# A minibinder for a phage head closure protein

The target was the phage head closure protein from Intestinibacter bartlettii.

Target sequence: MRIDEIELVKKAYKSDKIGNQIEVLEKTTVFCEVKSISRTEFYQAAQSGMKPGAAFIIYLFEYDNQDTVIYNDVEYKVIKTYKINENDIELTCERVIG

Starting binder sequence: SEEERRSRLAELREALLKAKEDEERIKLMDQIIKTASGSERKIAQRFRGFFRFLIKEGEYDLLEKIIKRFPFLADQIKEQLEKQ

This is the structural model for those sequences.
């Protein structure tokens, strides 16, 4: 059962009261399963210069091409997505350092 | 406890995604809304993906029922309709 929560974050733009475009963050809280990165996946990511920190499995229809995940107040960047089946998608994420 | 609330919400969300009847979906949404914490805006954002799914499936009669039952969700539903 997916009992962990993450926030999916997507950039959006809205006009303020005087017509300026401002950047806003659209946040959606979703349930997930947190998956550890296997030694094989870590090794392959390192060969490609990536720094994977976690993988999250969420319901497919909750994903809307967000590029950022927040889990336990830690920010991650989505570097790969994989549709597991008709209902599930895996997000492979890299920690945002600093 | 917060863990019990989280576990209950996870169960309700899974049930909502499996439900096929309008009345069951509305009943489950009511239970999610009553169990969730946070502002109405934050609660409405929890349904964003579900509304997008309903729009994709053409479930406009259900969306109308949802707005009538839960008026605070109308803005979120309108936002998802405008993305289509």
């Amino acid at each position: 059962m997916r009992i962990d929560e993450i926030e999916l974050v997507k950039k959006a733009y809205k006009s303020d009261k005087i017509g300026n475009q401002i950047e806003v963050l659209e946040k959606t809280t979703v349930f997930c399963e947190v998956k550890s990165i296997s030694r094989t996946e870590f090794y392959q990511a390192a060969q490609s210069g990536m720094k994977p920190g976690a993988a999250f499995i969420i319901y497919l229809f909750e994903y809307d091409n967000q590029d950022t995940v927040i889990y336990n107040d830690v920010e991650y960047k989505v570097i790969k997505t994989y549709k597991i089946n008709e209902n599930d998608i895996e997000l492979t994420c890299e920690r945002v350092i600093g | 406890s917060e863990e019990e609330r989280r576990s209950r919400l996870a169960e309700l969300r899974e049930a909502l995604l499996k439900a096929k009847e309008d009345e069951e979906r509305i009943k489950l949404m009511d239970q999610i809304i009553k169990t969730a914490s946070g502002s109405e805006r934050k609660i409405a954002q929890r349904f964003r993906g579900f509304f997008r799914f309903l729009i994709k499936e053409g479930e406009y009669d259900l969306l109308e029922k949802i707005i009538k039952r839960f008026p605070f969700l109308a803005d979120q539903i309108k936002e998802q309709l405008e993305k289509q």

Every structure and outcome here was a computed prediction, with nothing measured in a lab.

## Helix 3 and its surroundings

The first design made the change Phe51Leu in the binder's helix 3, where the phenylalanine had no lasting contact with the target. It was predicted to boost binding and became the running best. Leucine made no steady contact either, but the binder's Arg6 now reached the target's Phe31, so the benefit may have been indirect.

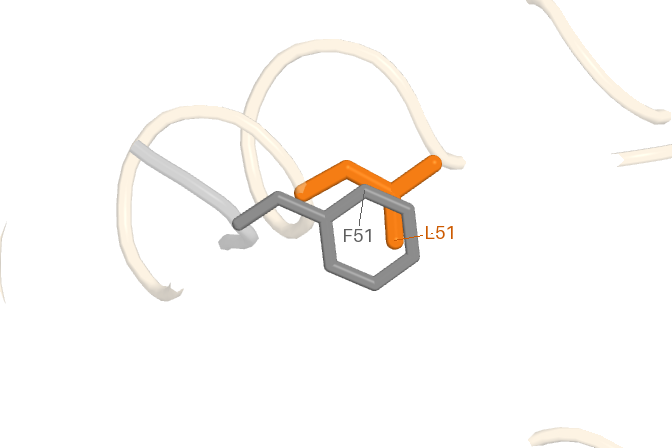
Phe51Leu, with the old side chain gray, the new one orange, and no target residue (otherwise blue) close enough to draw. In every panel, a dashed line is a polar contact in that particular model; only those that persist from model to model count as bonds in the text.

Two residues along, Phe53Arg replaced a ring that rested against the target's Phe61. Predicted binding fell sharply, and the change was dropped. The binder could no longer be placed reliably, probably because a charged side chain was a poor substitute in an aromatic contact.

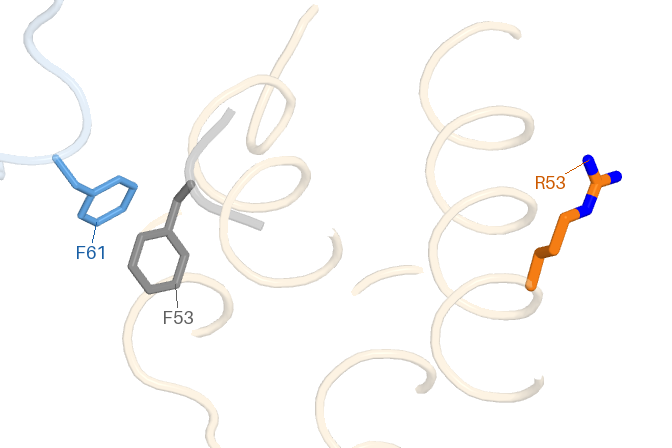
Phe53Arg laid onto the earlier design's pose, beside the target's Phe61.

## Both helices along the target's strands

Next came Arg6His with Arg46Thr. In helix 1, Arg6 had hydrogen-bonded to the backbone of the target's Ile3 and touched its Glu5 and Phe31. Arg46 had formed a salt bridge with that same Glu5 and touched the target's Thr29. The pair was predicted to diminish binding greatly and was discarded. No dependable complex emerged, perhaps because the glutamate lost its long, positive neighbors.

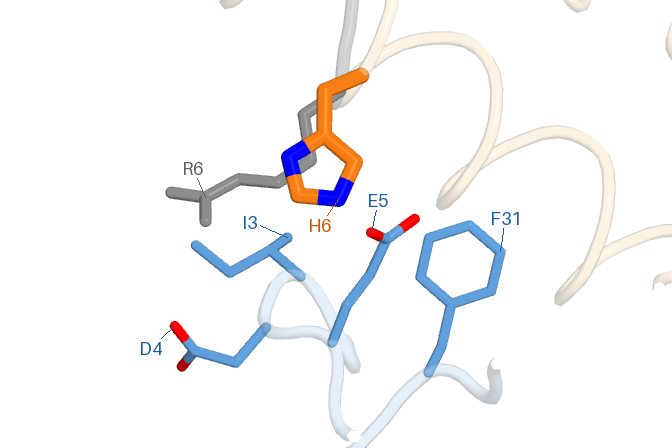
Arg6His with the target's Ile3, Asp4, Glu5 and Phe31.

Leu17Val and Lys83Arg followed. Leu17 had lain against the target's Tyr59 and Phe61, while Lys83, in helix 5, had formed a salt bridge with the target's Glu26. A boost in predicted binding made this the running best. Both new residues kept those partners, and the binder's Ala10 gained contact with the target's Met1. Each change preserved the chemistry while adjusting the shape, but neither could be credited alone.

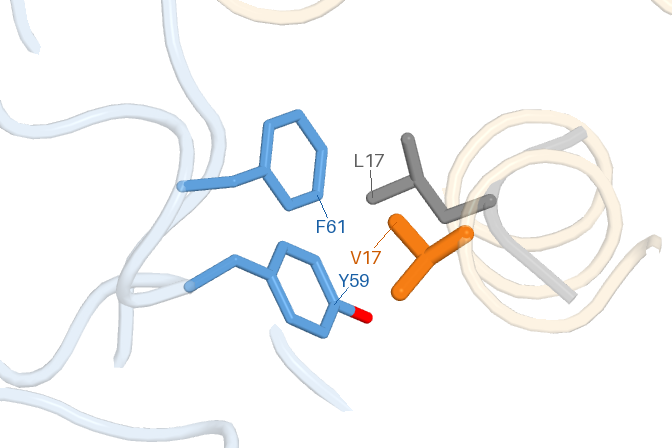
Leu17Val against the target's Tyr59 and Phe61.

Another design combined Gln45Phe and Arg52Gln. Gln45 had touched the target's Lys27 and made a backbone-to-backbone hydrogen bond with its Thr29. Arg52 had hydrogen-bonded to the backbone of the target's Phe61 and Tyr63 and leaned on its Asp64. Binding was predicted to diminish steeply, so neither change stayed. The binder's position became uncertain, possibly because glutamine lacked arginine's reach and charge, or because the new ring fitted badly.

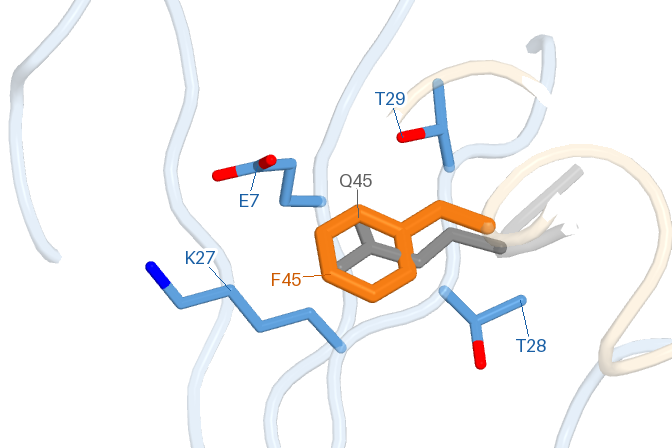
Gln45Phe near the target's Glu7, Lys27, Thr28 and Thr29.

## Around the target's Phe31 and Phe61

Phe50Tyr added a hydroxyl to a binder ring that only grazed the target's Phe61 and Glu62. This was predicted to diminish binding severely and was set aside. No trustworthy arrangement was found. Such light contacts explained little, though the hydroxyl may have lacked room or a hydrogen-bonding partner.

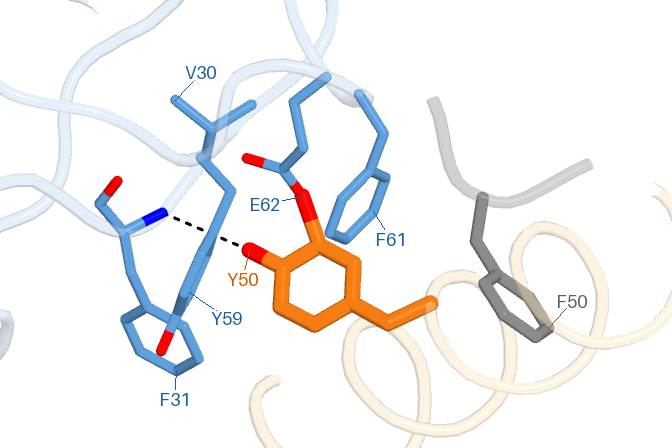
Phe50Tyr among the target's Val30, Phe31, Tyr59, Phe61 and Glu62.

Phe50Tyr then appeared alongside Leu9Val and Arg13Tyr. The binder's Leu9 and Arg13 had both touched the target's Phe31, and Arg13 had also formed a salt bridge with its Glu62. The prediction was for greatly diminished binding, and the running best stood. The complex was again unresolved, but since Phe50Tyr had done that alone, this said little about the other changes.

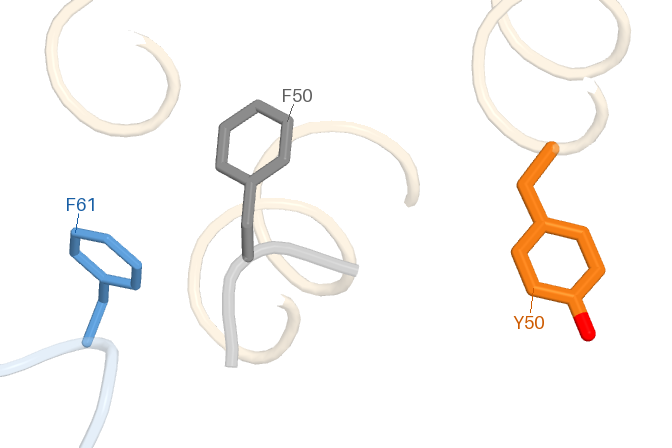
Phe50Tyr laid onto the earlier design's pose, next to the target's Phe61.

Leu9Val by itself shortened the side chain lying on the target's Phe31. It was predicted to diminish binding heavily and was rejected. With no reliable complex to inspect, the likely reasons were valine's shorter reach and its weaker preference for helices.

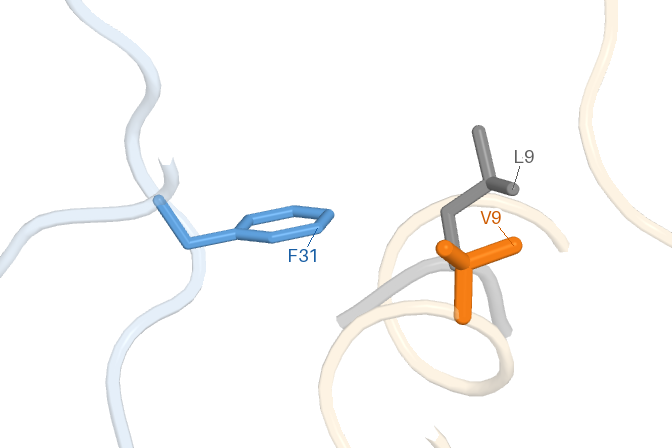
Leu9Val beside the target's Phe31.

Gly49Thr put a side chain where the binder's glycine had just brushed the target's Thr28, Phe61 and Glu62. Predicted binding dropped a long way, and glycine stayed. The binder found no clear resting place, suggesting that helix 3 came too close to the target here to fit a threonine.

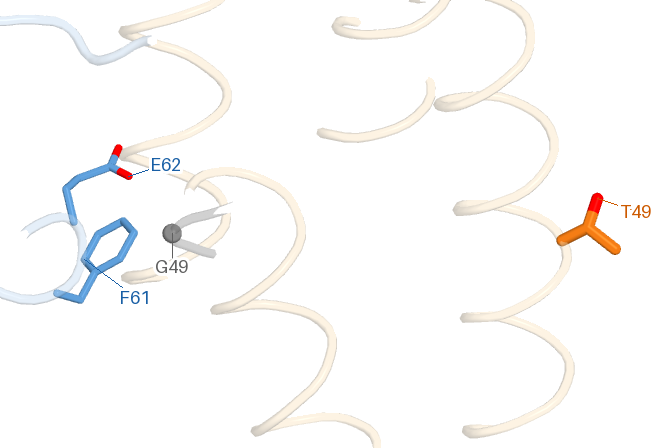
Gly49Thr laid onto the earlier design's pose, near the target's Phe61 and Glu62.

## Helix 1 and the rim of the interface

Leu9Tyr, Ala10Arg and Arg48Leu came together. Leu9 had touched the target's Phe31, and Ala10 its Met1, Ile3 and Phe31. Arg48 had lain along the target's Glu26 and Thr28, hydrogen-bonding to Thr28 and the Lys27 backbone. The combination was predicted to diminish binding drastically and went no further. No credible complex remained. Crowding around Phe31 and lost hydrogen bonds were both plausible causes.

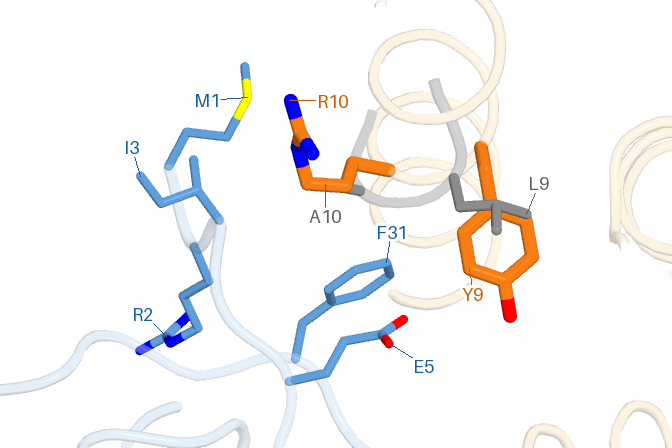
Ala10Arg and Leu9Tyr with the target's Met1, Arg2, Ile3, Glu5 and Phe31.

The next design carried Glu2Arg, Arg13Tyr and Glu14Ala. The binder's Glu2 had no steady partner, Arg13 had met the target's Phe31 and Glu62, and Glu14 had skimmed its Met1 and Tyr59. Together the changes were predicted to boost binding, giving a new running best.

Tyr13 now lay against the target's Phe31, Tyr59 and Phe61 and hydrogen-bonded to its Glu62. The binder's Arg2 stayed unengaged, Ala14 just grazed the target's Tyr59, and some contacts elsewhere lapsed, including a salt bridge from the binder's Lys42 to the target's Glu7. Tyrosine plausibly suited an aromatic patch with an acidic edge, although it was never tested alone.

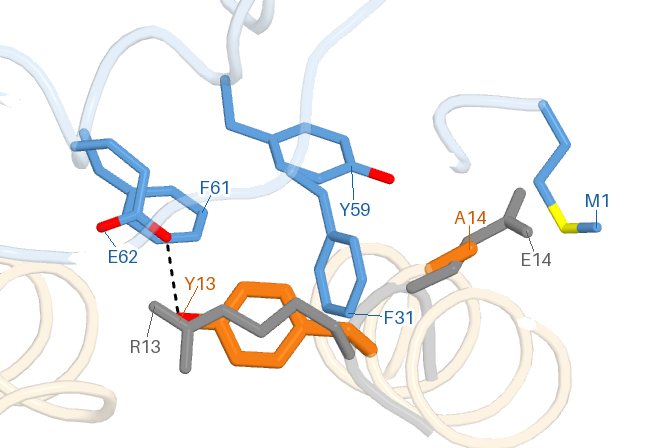
Arg13Tyr and Glu14Ala with the target's Met1, Phe31, Tyr59, Phe61 and Glu62.

In helix 2, Glu23Asp shortened a binder side chain that had no regular contact with the target. Predicted binding was essentially unchanged, and the running best was kept. Aspartate also stayed clear of the target, and a lost salt bridge between the binder's Arg83 and the target's Asp64 apparently mattered little.

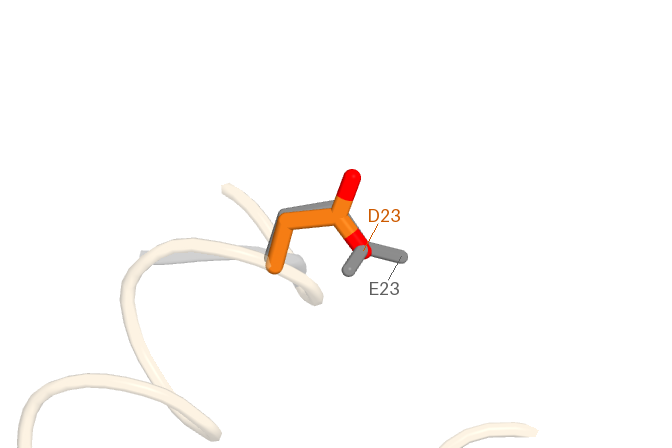
Glu23Asp, with no target residue close enough to draw.

Ala10Gln, Tyr13Ser and Arg48Leu were then combined. Ala10 had touched the target's Ile3 and Phe31, and Tyr13 had spanned the aromatic patch. Arg48 had formed a salt bridge with the target's Glu26 and hydrogen bonds with its Lys27 and Thr28. Binding was predicted to diminish greatly, and all three changes were left behind.

Gln10 touched the target's Arg2 and Phe31, while Ser13 kept only Phe31. Leu48 still lay on the target's Glu26 and Thr28, but without polar bonds. New contacts from the binder's Gln45 apparently could not offset these losses, though no single change could be blamed.

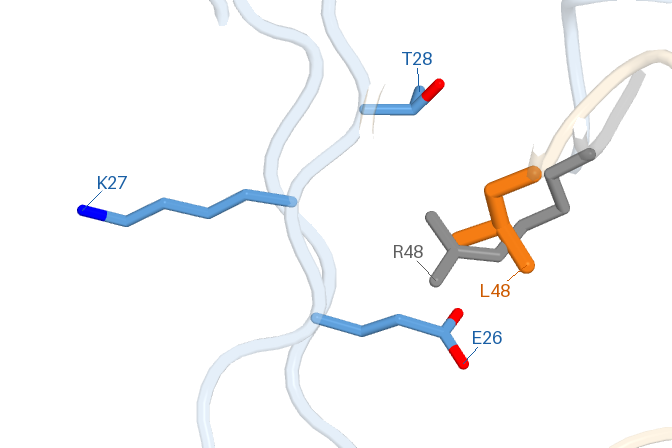
Arg48Leu beside the target's Glu26, Lys27 and Thr28.

Val17Ile added a carbon to the binder residue resting on the target's Tyr59 and Phe61. It was predicted to diminish binding, so valine remained. Isoleucine kept both partners, but the binder's Phe50 lost contact with Phe61, hinting that the extra bulk disturbed neighboring packing.

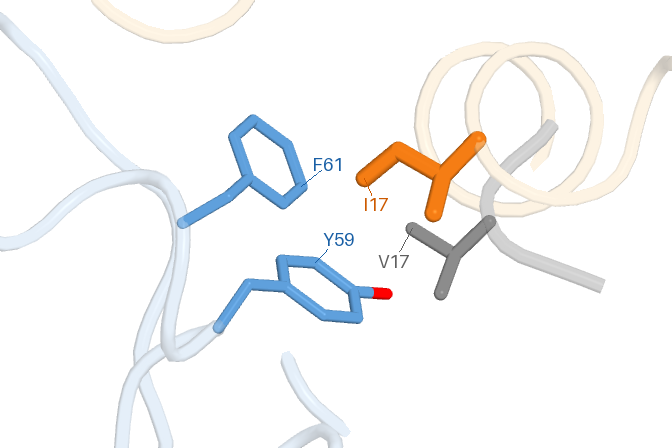
Val17Ile against the target's Tyr59 and Phe61.

## Helix 5, a loop and helix 3

Glu79Leu removed a negative binder charge that sat near the target's negative Glu26. Predicted binding diminished, and the change was not kept. Leucine made no steady contact. The binder's Arg48 gained packing against the target's Thr28 but lost it against Glu26, along with its bond to the Lys27 backbone. The binder's Arg46 also left the target's Thr29. These shifts may have outweighed any relief from repulsion.

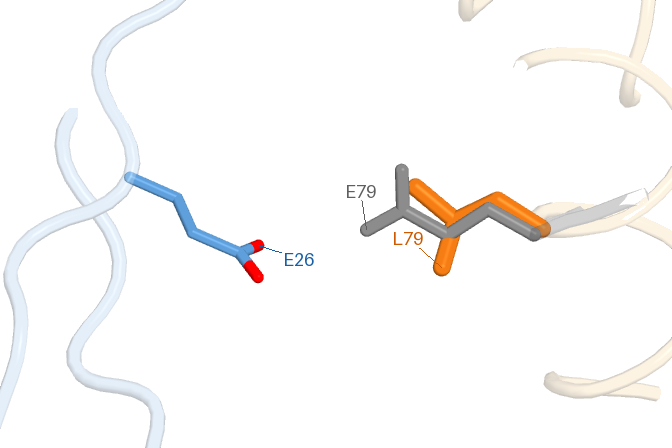
Glu79Leu near the target's Glu26.

Gly38Ala altered a binder loop residue with no lasting target contact. It was predicted to boost binding, and this design became the running best. Alanine made no steady contact either. However, the binder's Gln45 regained the target's Lys27 and its backbone bond with Thr29, and Arg48 settled against the target's Thr28, while Arg46 left Thr29. A stiffer loop may have positioned helix 3 better.

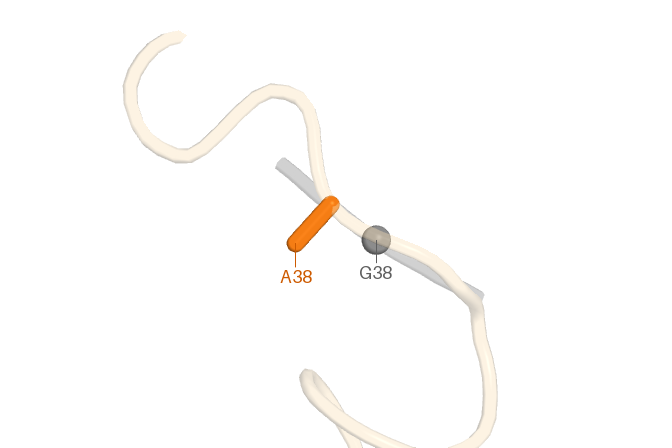
Gly38Ala, with no target residue near enough to draw.

Gly49Phe placed a ring where glycine had lightly met the target's Thr28, Phe61 and Glu62. The design was predicted to diminish binding sharply and was dropped. As with threonine, no reliable complex formed, again suggesting too little room.

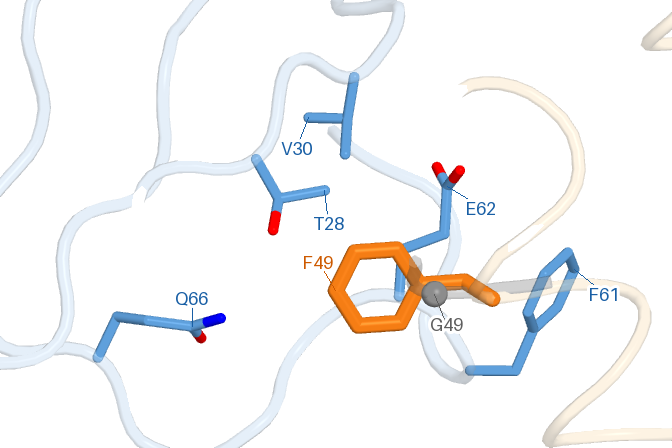
Gly49Phe among the target's Thr28, Val30, Phe61, Glu62 and Gln66.

## What this target asked of a binder

The best design overall carried Glu2Arg, Arg13Tyr, Glu14Ala, Leu17Val, Gly38Ala, Phe51Leu and Lys83Arg. It was predicted to bind far better than the start, with a confidently modelled interface.

Final binder sequence: SREERRSRLAELYAALVKAKEDEERIKLMDQIIKTASASERKIAQRFRGFLRFLIKEGEYDLLEKIIKRFPFLADQIKEQLERQ

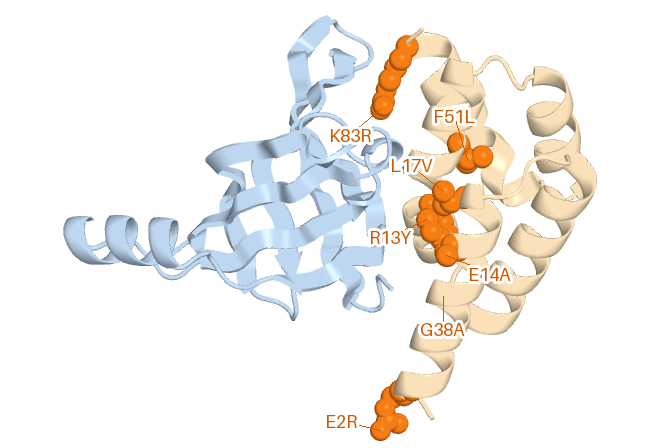
The whole final complex, with the target pale blue, the binder pale orange, and side chains that differ from the start as orange spheres.

The predictions favored a closely fitted, mostly hydrophobic cover for the target's Phe31, Tyr59 and Phe61. The binder supplied it with Leu9, a small Ala10, Val17, Phe50, Phe53 and Tyr13, which also hydrogen-bonded to the target's Glu62. Gly49 appeared to let helix 3 approach closely.

Around that center, the favored designs met acidic residues with arginines: the binder's Arg6 and Arg46 at the target's Glu5, Arg48 and Arg83 at its Glu26, and Arg52 at its Asp64. The binder's Arg6, Gln45, Arg48 and Arg52 also bonded to the target's backbone, and Glu79 ended up paired with the target's Lys14. Leu51 and Ala38 seemed to help indirectly.

The predictions argued against adding a side chain at binder position 49, a hydroxyl at 50 or a positive charge at 53, and against valine at 9, isoleucine at 17 or leucine at 79. Designs that replaced arginines 6, 46, 48 or 52 also fared badly, though always with more than one change at once.